# Substitutions in an antibody Fv against a RelE/StbE family toxin

The target is a bacterial RelE/StbE family addiction module toxin, the toxic half of a toxin-antitoxin pair. Its site spans helices and neighbouring strands and presents a mix of hydrophobic, polar and charged side chains.

Target sequence: MKPNRKQINYSIEFLSSAAKEFRKLSLEVKHSLVDPINSLGINPYSHKSKKLANSDLYRIRVGDYRVVYYTNDKDKIVVITKIGHRKEVYK

Starting Fv: VH: EVQLVQSGAEVKKPGESLKISCKASGYTLSSSWIGWVRQMPGKGLEWMGIIDLDDSETRYSPSFQGQVTISADKSISTAYLQWSSLKASDTAMYYCAREALFNEGLGYWGQGTLVTVSS VL: DIQMTQSPSSLSASVGDRVTITCQASQDIKYELNWYQQKPGKAPKLLIYDAKFLQTGVPSRFSGSGSGTDFTLTISSLQPEDIATYYCQQVYDKNGRTFGQGTKVEIK

Predicted complex (target, then binder):
């Protein structure tokens, strides 16, 4: 029997402000973000993730958009804190 | 993962009041729109209304406006559906459901609360 | 209110059959239509959102199409576990997110 390395499965949630940001995006942009965000539930620490300096935040890139999040490894949750265009997401 | 746990089944008489609950457990950090859906015995689904747990903004179907009260207690992540005076025609299964993360579909459903109103 | 009319009201089909269910809106709702599956004795489950996109975890044999007033749910190869009632729902009117009357699918 092949050893089964268990994937860490995180639930995904949005802060209220991030949910509002997501809902304002165009239909095409919203749909382009679904799979990348769901992939954070499989591995929030992939090579696509970058830890932001002086914080507990991470981000991934999807085209011109950035998704900023933090994790709670004890509760197995990814919390999306900000979604926006690269020129606006860090302001 | 989001779980919605509804209060238990109710057997009531016409004219009695009732308040049933829907508790969102797991995670409630995001704005959570909780909808209520009625299903009368052997019938289809009826959208009753929806509430944002975060700020209690509420929207009612015209068919249910004034017939029920939808409310929330953010501190315990709970939505409520309430009647001031039940009728036999209120006999139904009542579901609560949360909007999906990426769309306005009802993506997470409670187990349902059966309400029976009879003499 | 925006009325949603499903056809047929019920159908029987064999395992492996292609099943098509339609939903017609009384006015233009753009793409803002969802599909749900309700198995006997269970809560409904979201299948399709925004007319054509599969909700996470839904088998690829389900697909949705249409816009405007005419929408279709297709099951490419009916399975025994697909016995259910299927509902469309418009979410174009935020104060009246009406469901269709449902389509009951049974196995011959």

None of these binders has been made or tested, so all structures and binding effects are computed predictions. Residues are numbered sequentially along each chain, with no antibody numbering scheme.

In the starting design, CDR-H3 rests heavy L101 and F102 on the hydrophobic surface around target F14. Salt bridges join heavy R98 to target E13 and heavy E99 to target R23. CDR-H1 lies against target E13, S16, I77 and V79, while the light chain meets target L27, H31 and N38.

## Heavy L101A

According to the prediction, heavy L101A makes the binder worse at holding the target. The CDR-H3 leucine sits against target I12 and F14, and with alanine the Fv has no reliable placement. A methyl group is probably too short to cover these hydrophobic strand residues. The starting design remains the running best.

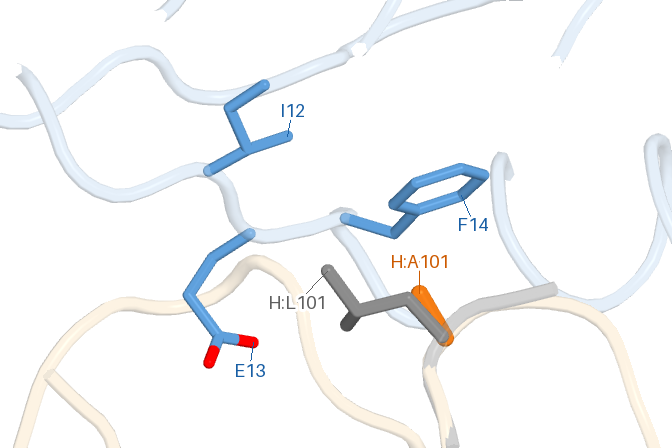
Heavy L101A is laid onto the earlier pose beside target I12, E13 and F14, with the old side chain gray, the new one orange and target residues blue. These views use one predicted model apiece and draw its polar contacts as dashes; the text goes by what most predictions agree on, which may be fewer bonds.

## Heavy S31G

The likely effect of heavy S31G is weaker predicted binding. The serine, in CDR-H1, touches target S16, whereas the mutant's position on the target is uncertain. Glycine removes the side chain and frees the backbone, and either change could unsettle the loop. Serine stays.

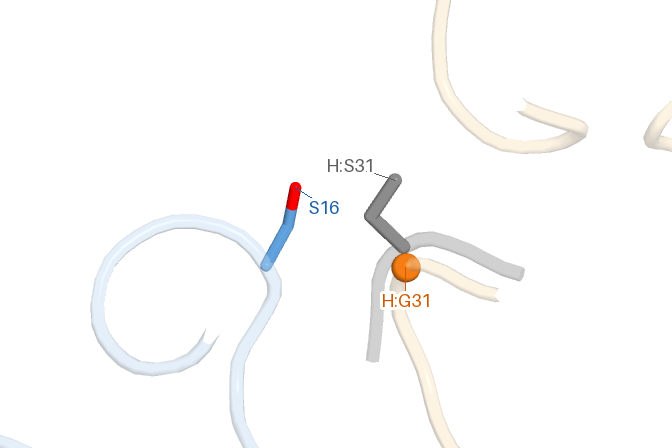
Heavy S31G is shown with target S16.

## Heavy F102M

The heavy F102M mutant is expected to bind less avidly than the running best. This CDR-H3 phenylalanine nestles among target F14, F22, V34, I37 and N38, and methionine yields no dependable model of the complex. Although also hydrophobic, its flexible chain probably fills this partly aromatic patch less well than a flat ring. Phenylalanine is kept.

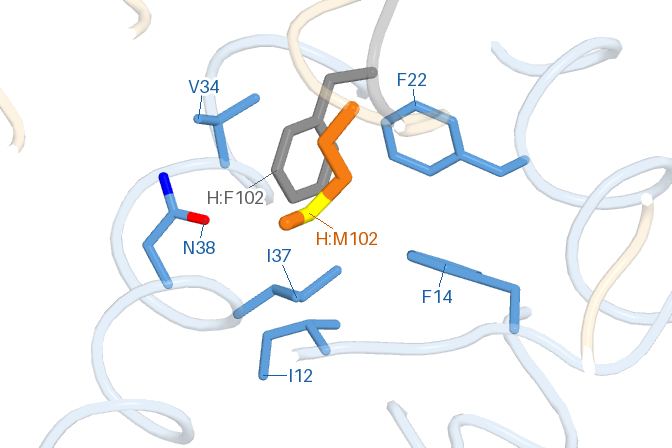
Heavy F102M is shown among target I12, F14, F22, V34, I37 and N38.

## Light F53L

The light F53L mutant is predicted to show weaker binding than the running best. In CDR-L2, the phenylalanine lies against target H31, while the leucine mutant cannot be placed with confidence. A branched aliphatic side chain may be a poorer partner for the histidine ring. The substitution is dropped.

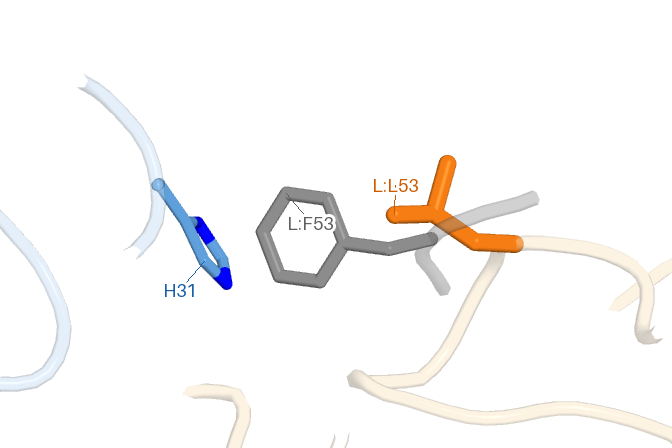
Light F53L is shown with target H31.

## Light F53Y

With light F53Y, the binder is modelled to bind more avidly. Tyrosine rests on target H31 just as phenylalanine does, which, taken with the leucine result, suggests a preference for an aromatic ring. The hydroxyl gains no identifiable partner, so the contacts do not explain the improvement itself. This mutant becomes the running best.

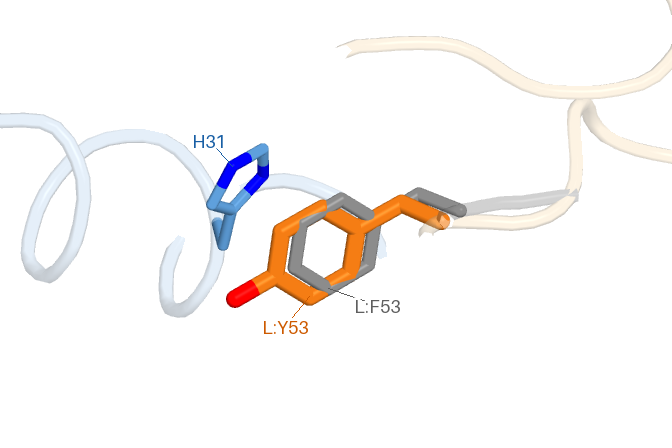
Light F53Y is shown with target H31.

## Heavy R98L, light D50S and light Y53K

Owing to heavy R98L, light D50S and light Y53K together, the predicted complex weakens greatly. In the running best, heavy R98 forms a salt bridge with target E13, light D50 in CDR-L2 now touches target L27, and light Y53 lies on target H31. The mutant has no clear binding arrangement. It gives up a charge pair, an acidic group and an aromatic ring at once, so the loss cannot be assigned to one substitution. None is carried forward.

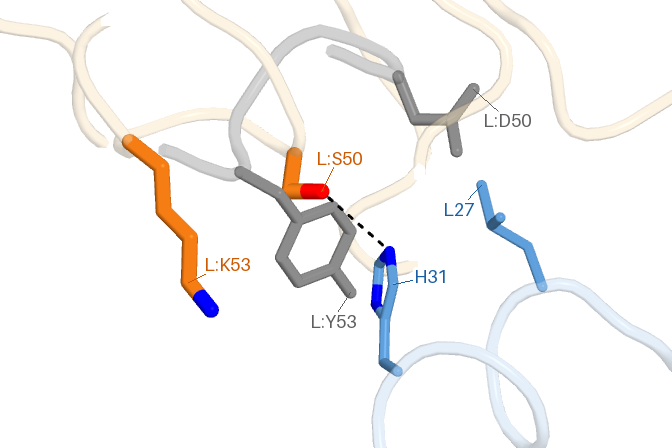
Light Y53K and D50S are shown with target L27 and H31.

## Heavy N103W

According to the prediction, heavy N103W makes the binder far worse at holding the target. The CDR-H3 asparagine only grazes target R23, and with tryptophan the placement of the Fv becomes unreliable. With so little contact to lose, the trouble may lie in accommodating a bulky indole in this version of the binder. The running best is unchanged.

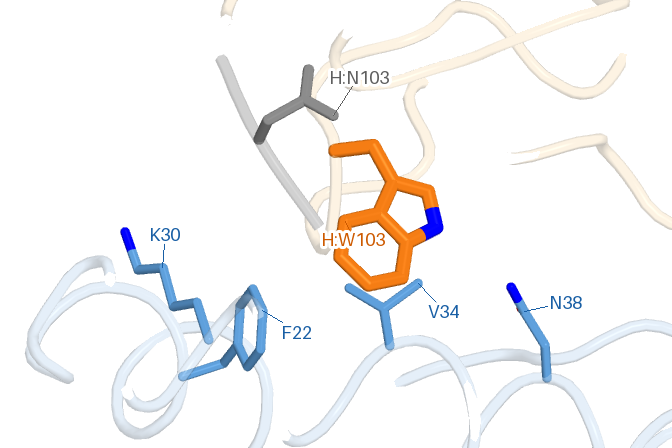
Heavy N103W is shown with target F22, K30, V34 and N38.

## Heavy Y27W

The likely effect of heavy Y27W is that computed binding gets weaker. The CDR-H1 tyrosine leans on target I77, a strand residue. Tryptophan could in principle cover an isoleucine too, but the mutant's model is too uncertain to show why it fares worse. It is set aside.

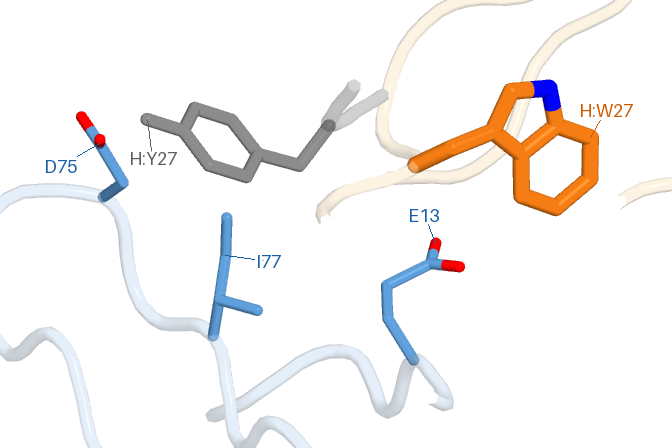
Heavy Y27W is laid onto the earlier pose beside target E13, D75 and I77.

## Heavy S32R

The heavy S32R mutant should, by the prediction, bind more avidly than the running best. Neither serine nor arginine keeps a consistent contact with the target from this CDR-H1 position. The contacts therefore leave the gain unexplained, though an indirect effect on loop shape is possible. Heavy S32R joins light F53Y in the running best.

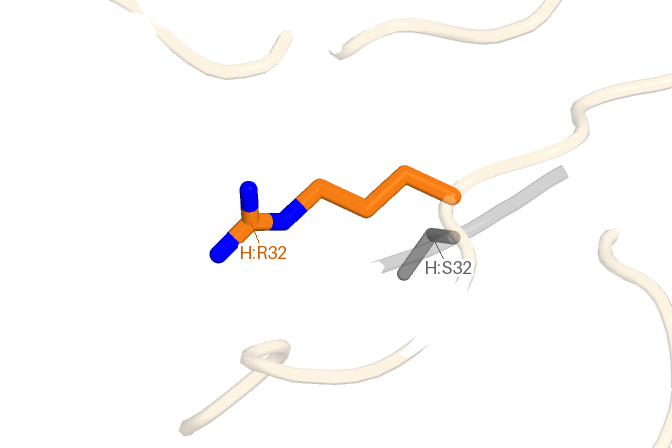
Heavy S32R is shown with no target residue close enough to draw.

## Heavy Y27W in the heavy R32 background

The heavy Y27W mutant is expected here to show binding on par with the running best. Tyrosine now hydrogen bonds to target D75 and lies against both D75 and I77. Tryptophan keeps target I77 and exchanges the D75 contacts for packing against target E13, a trade that may roughly balance. The contrast with its earlier result suggests that the effect depends on the surrounding loop. The running best keeps tyrosine.

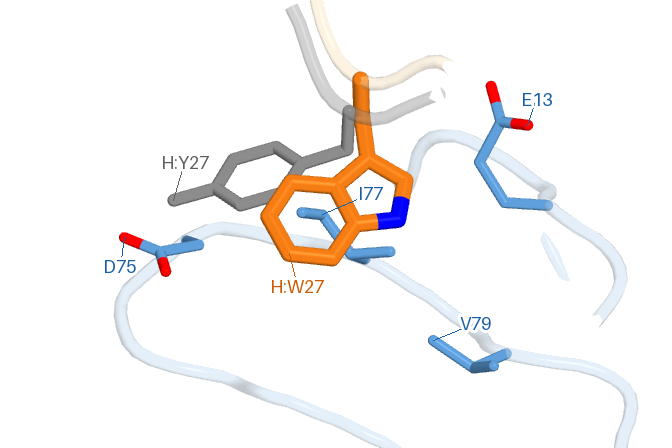
Heavy Y27W is shown with target E13, D75, I77 and V79.

## Heavy R98G, E99I and A100L

With heavy R98G, E99I and A100L, the binder is predicted to bind less avidly. These CDR-H3 substitutions remove the salt bridges to target E13 and R23. Heavy I99 only brushes target R23, as heavy A100 does before the change, and heavy G98 and L100 make no lasting contact.

The Fv also shifts on the target. Heavy L29 moves from target V79 to F14, and heavy R32 gains hydrogen bonds to target S16, including its backbone. Meanwhile heavy Y27 leaves target I77, and heavy S30 loses a hydrogen bond to target E13. The new hydrophobic side chains seem to offer little in return for what is lost, and the mutant is dropped.

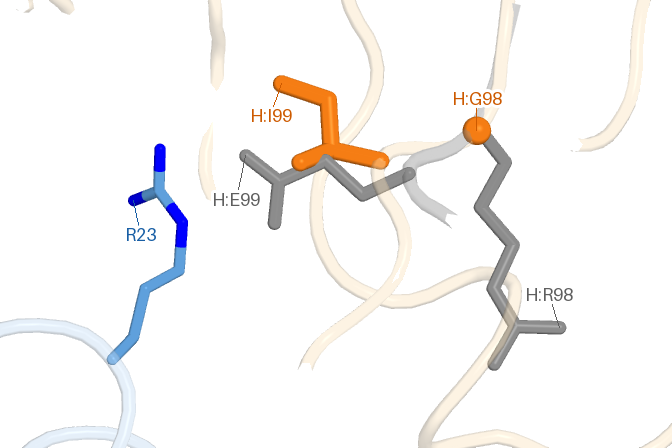
Heavy E99I and R98G are shown with target R23, with the old binder laid onto the new pose.

## Heavy N103W in the heavy R32 background

Owing to heavy N103W, the modelled complex again weakens greatly. Asparagine still makes only a glancing contact with target R23, and the tryptophan mutant again lacks a trustworthy placement. Heavy R32 is apparently not enough to make the large ring acceptable. The running best stays as it is.

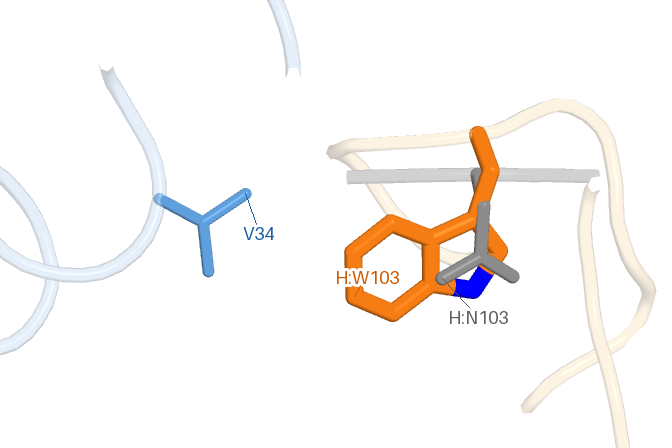
Heavy N103W is shown with target V34.

## Light R97W

According to the prediction, light R97W makes the binder much worse at holding the target. Neither residue steadily touches the target from this CDR-L3 position, and the new packing of light Y49 against target H31 does not explain a loss. Replacing a charged side chain with a bulky ring might disturb the Fv's own loops. Arginine is retained.

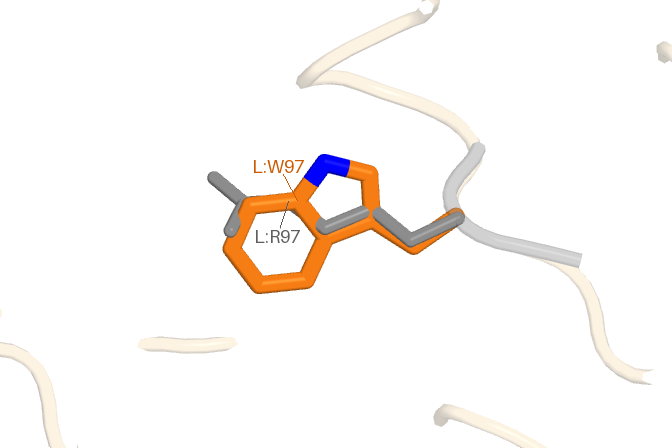
Light R97W is shown with no target residue near enough to draw.

## Heavy Y27W, D52L and N103W

The likely effect of heavy Y27W, D52L and N103W together is that predicted binding gets far stronger. Where asparagine only skims target R23, heavy W103 settles against target F14, A19, F22 and R23. An indole suits these aromatic and aliphatic surfaces and extends the patch covered by heavy F102. Heavy W27 keeps target I77 but lacks the tyrosine's contacts with target D75. At heavy position 52, in CDR-H2, neither aspartate nor leucine has a persistent target contact.

Elsewhere, heavy L29 gains packing against target E13, heavy S30 loses its hydrogen bond to that residue, and the salt bridges of heavy R98 and E99 disappear. The added hydrophobic burial plausibly outweighs these polar losses. Yet in the same background, heavy N103W alone is predicted to be very harmful and heavy Y27W alone neutral. Heavy D52L may help indirectly, but it is never tried alone, so the credit belongs to the combination. All three enter the running best.

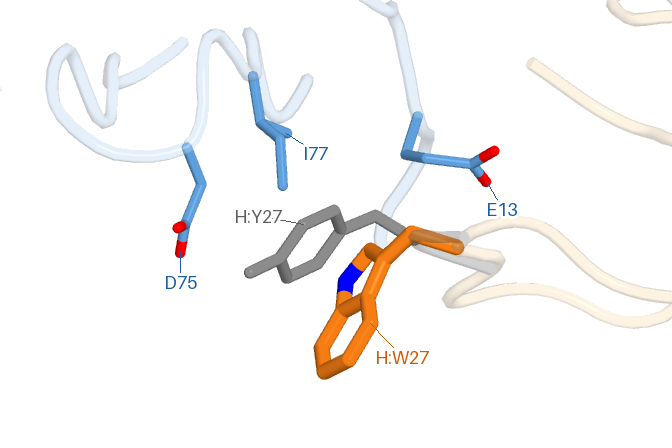
Heavy Y27W is shown with target E13, D75 and I77.

## Heavy W27Y, heavy L101K and light Y53F

The mutant with heavy W27Y, heavy L101K and light Y53F is expected to bind far less avidly than the running best. Each position keeps its partners and adds to them. Heavy Y27 touches target D75 as well as I77, and light F53 meets target L27 as well as H31. Heavy K101 stays on target I12 and F14 and hydrogen bonds to target N38.

The Fv shifts, forming salt bridges from heavy E99 to target R23 and from light D50 to target K30, and bringing heavy E104 against target R23. However, heavy L29 loses its packing and backbone hydrogen bond with target E13, and heavy W103 leaves target F14. A charge beside the hydrophobic strand residues may be costly, although the two reversions could also contribute. The mutant is not kept.

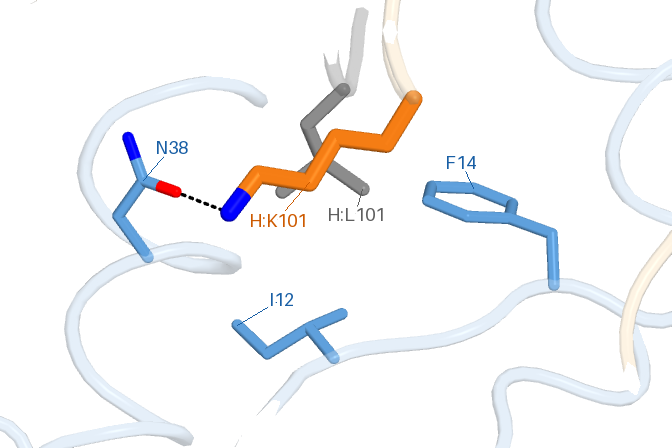
Heavy L101K is shown with target I12, F14 and N38.

## The final design

The best design overall carries heavy Y27W, S32R, D52L and N103W with light F53Y. It is predicted to bind far better than the starting Fv, and its interface is modelled with confidence.

Final Fv: VH: EVQLVQSGAEVKKPGESLKISCKASGWTLSSRWIGWVRQMPGKGLEWMGIILLDDSETRYSPSFQGQVTISADKSISTAYLQWSSLKASDTAMYYCAREALFWEGLGYWGQGTLVTVSS VL: DIQMTQSPSSLSASVGDRVTITCQASQDIKYELNWYQQKPGKAPKLLIYDAKYLQTGVPSRFSGSGSGTDFTLTISSLQPEDIATYYCQQVYDKNGRTFGQGTKVEIK

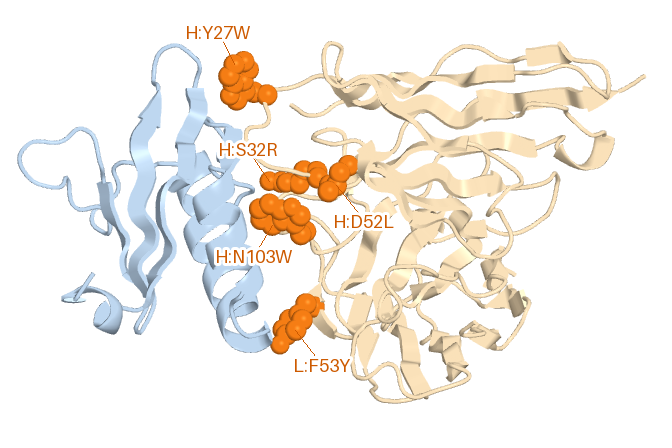
The final complex is shown with the target pale blue, the binder pale orange and the side chains that differ from the start as orange spheres.

## What this target wants from a binder

The predictions favor a hydrophobic CDR-H3 centred on target F14: leucine at heavy 101 over target I12 and F14, and phenylalanine at heavy 102 reaching target F22, V34, I37 and N38. Tryptophan at heavy 103 extends this cover to target A19 and R23, but is favored only in the company of heavy W27 and L52.

In CDR-H1, the favored arrangement has an aromatic ring at heavy 27 on target I77 and heavy L29 on target V79, with heavy T28, L29 and S30 hydrogen bonding along target E13, F14 and S16. Serine is preferred to glycine at heavy 31, and arginine to serine at heavy 32. On the light chain, target H31 is best matched by tyrosine at light 53, alongside framework Y49. Light Y31 and D50 cover target L27, and light T56 hydrogen bonds to target N38.

The predictions argue against shrinking heavy L101, removing the rings at heavy 102 or light 53, and putting tryptophan at light 97, and less certainly against a charge at heavy 101. The starting salt bridges are absent from the final interface, yet both multiple mutants that replace heavy R98 fare worse, so keeping heavy R98 and E99 is the better supported choice.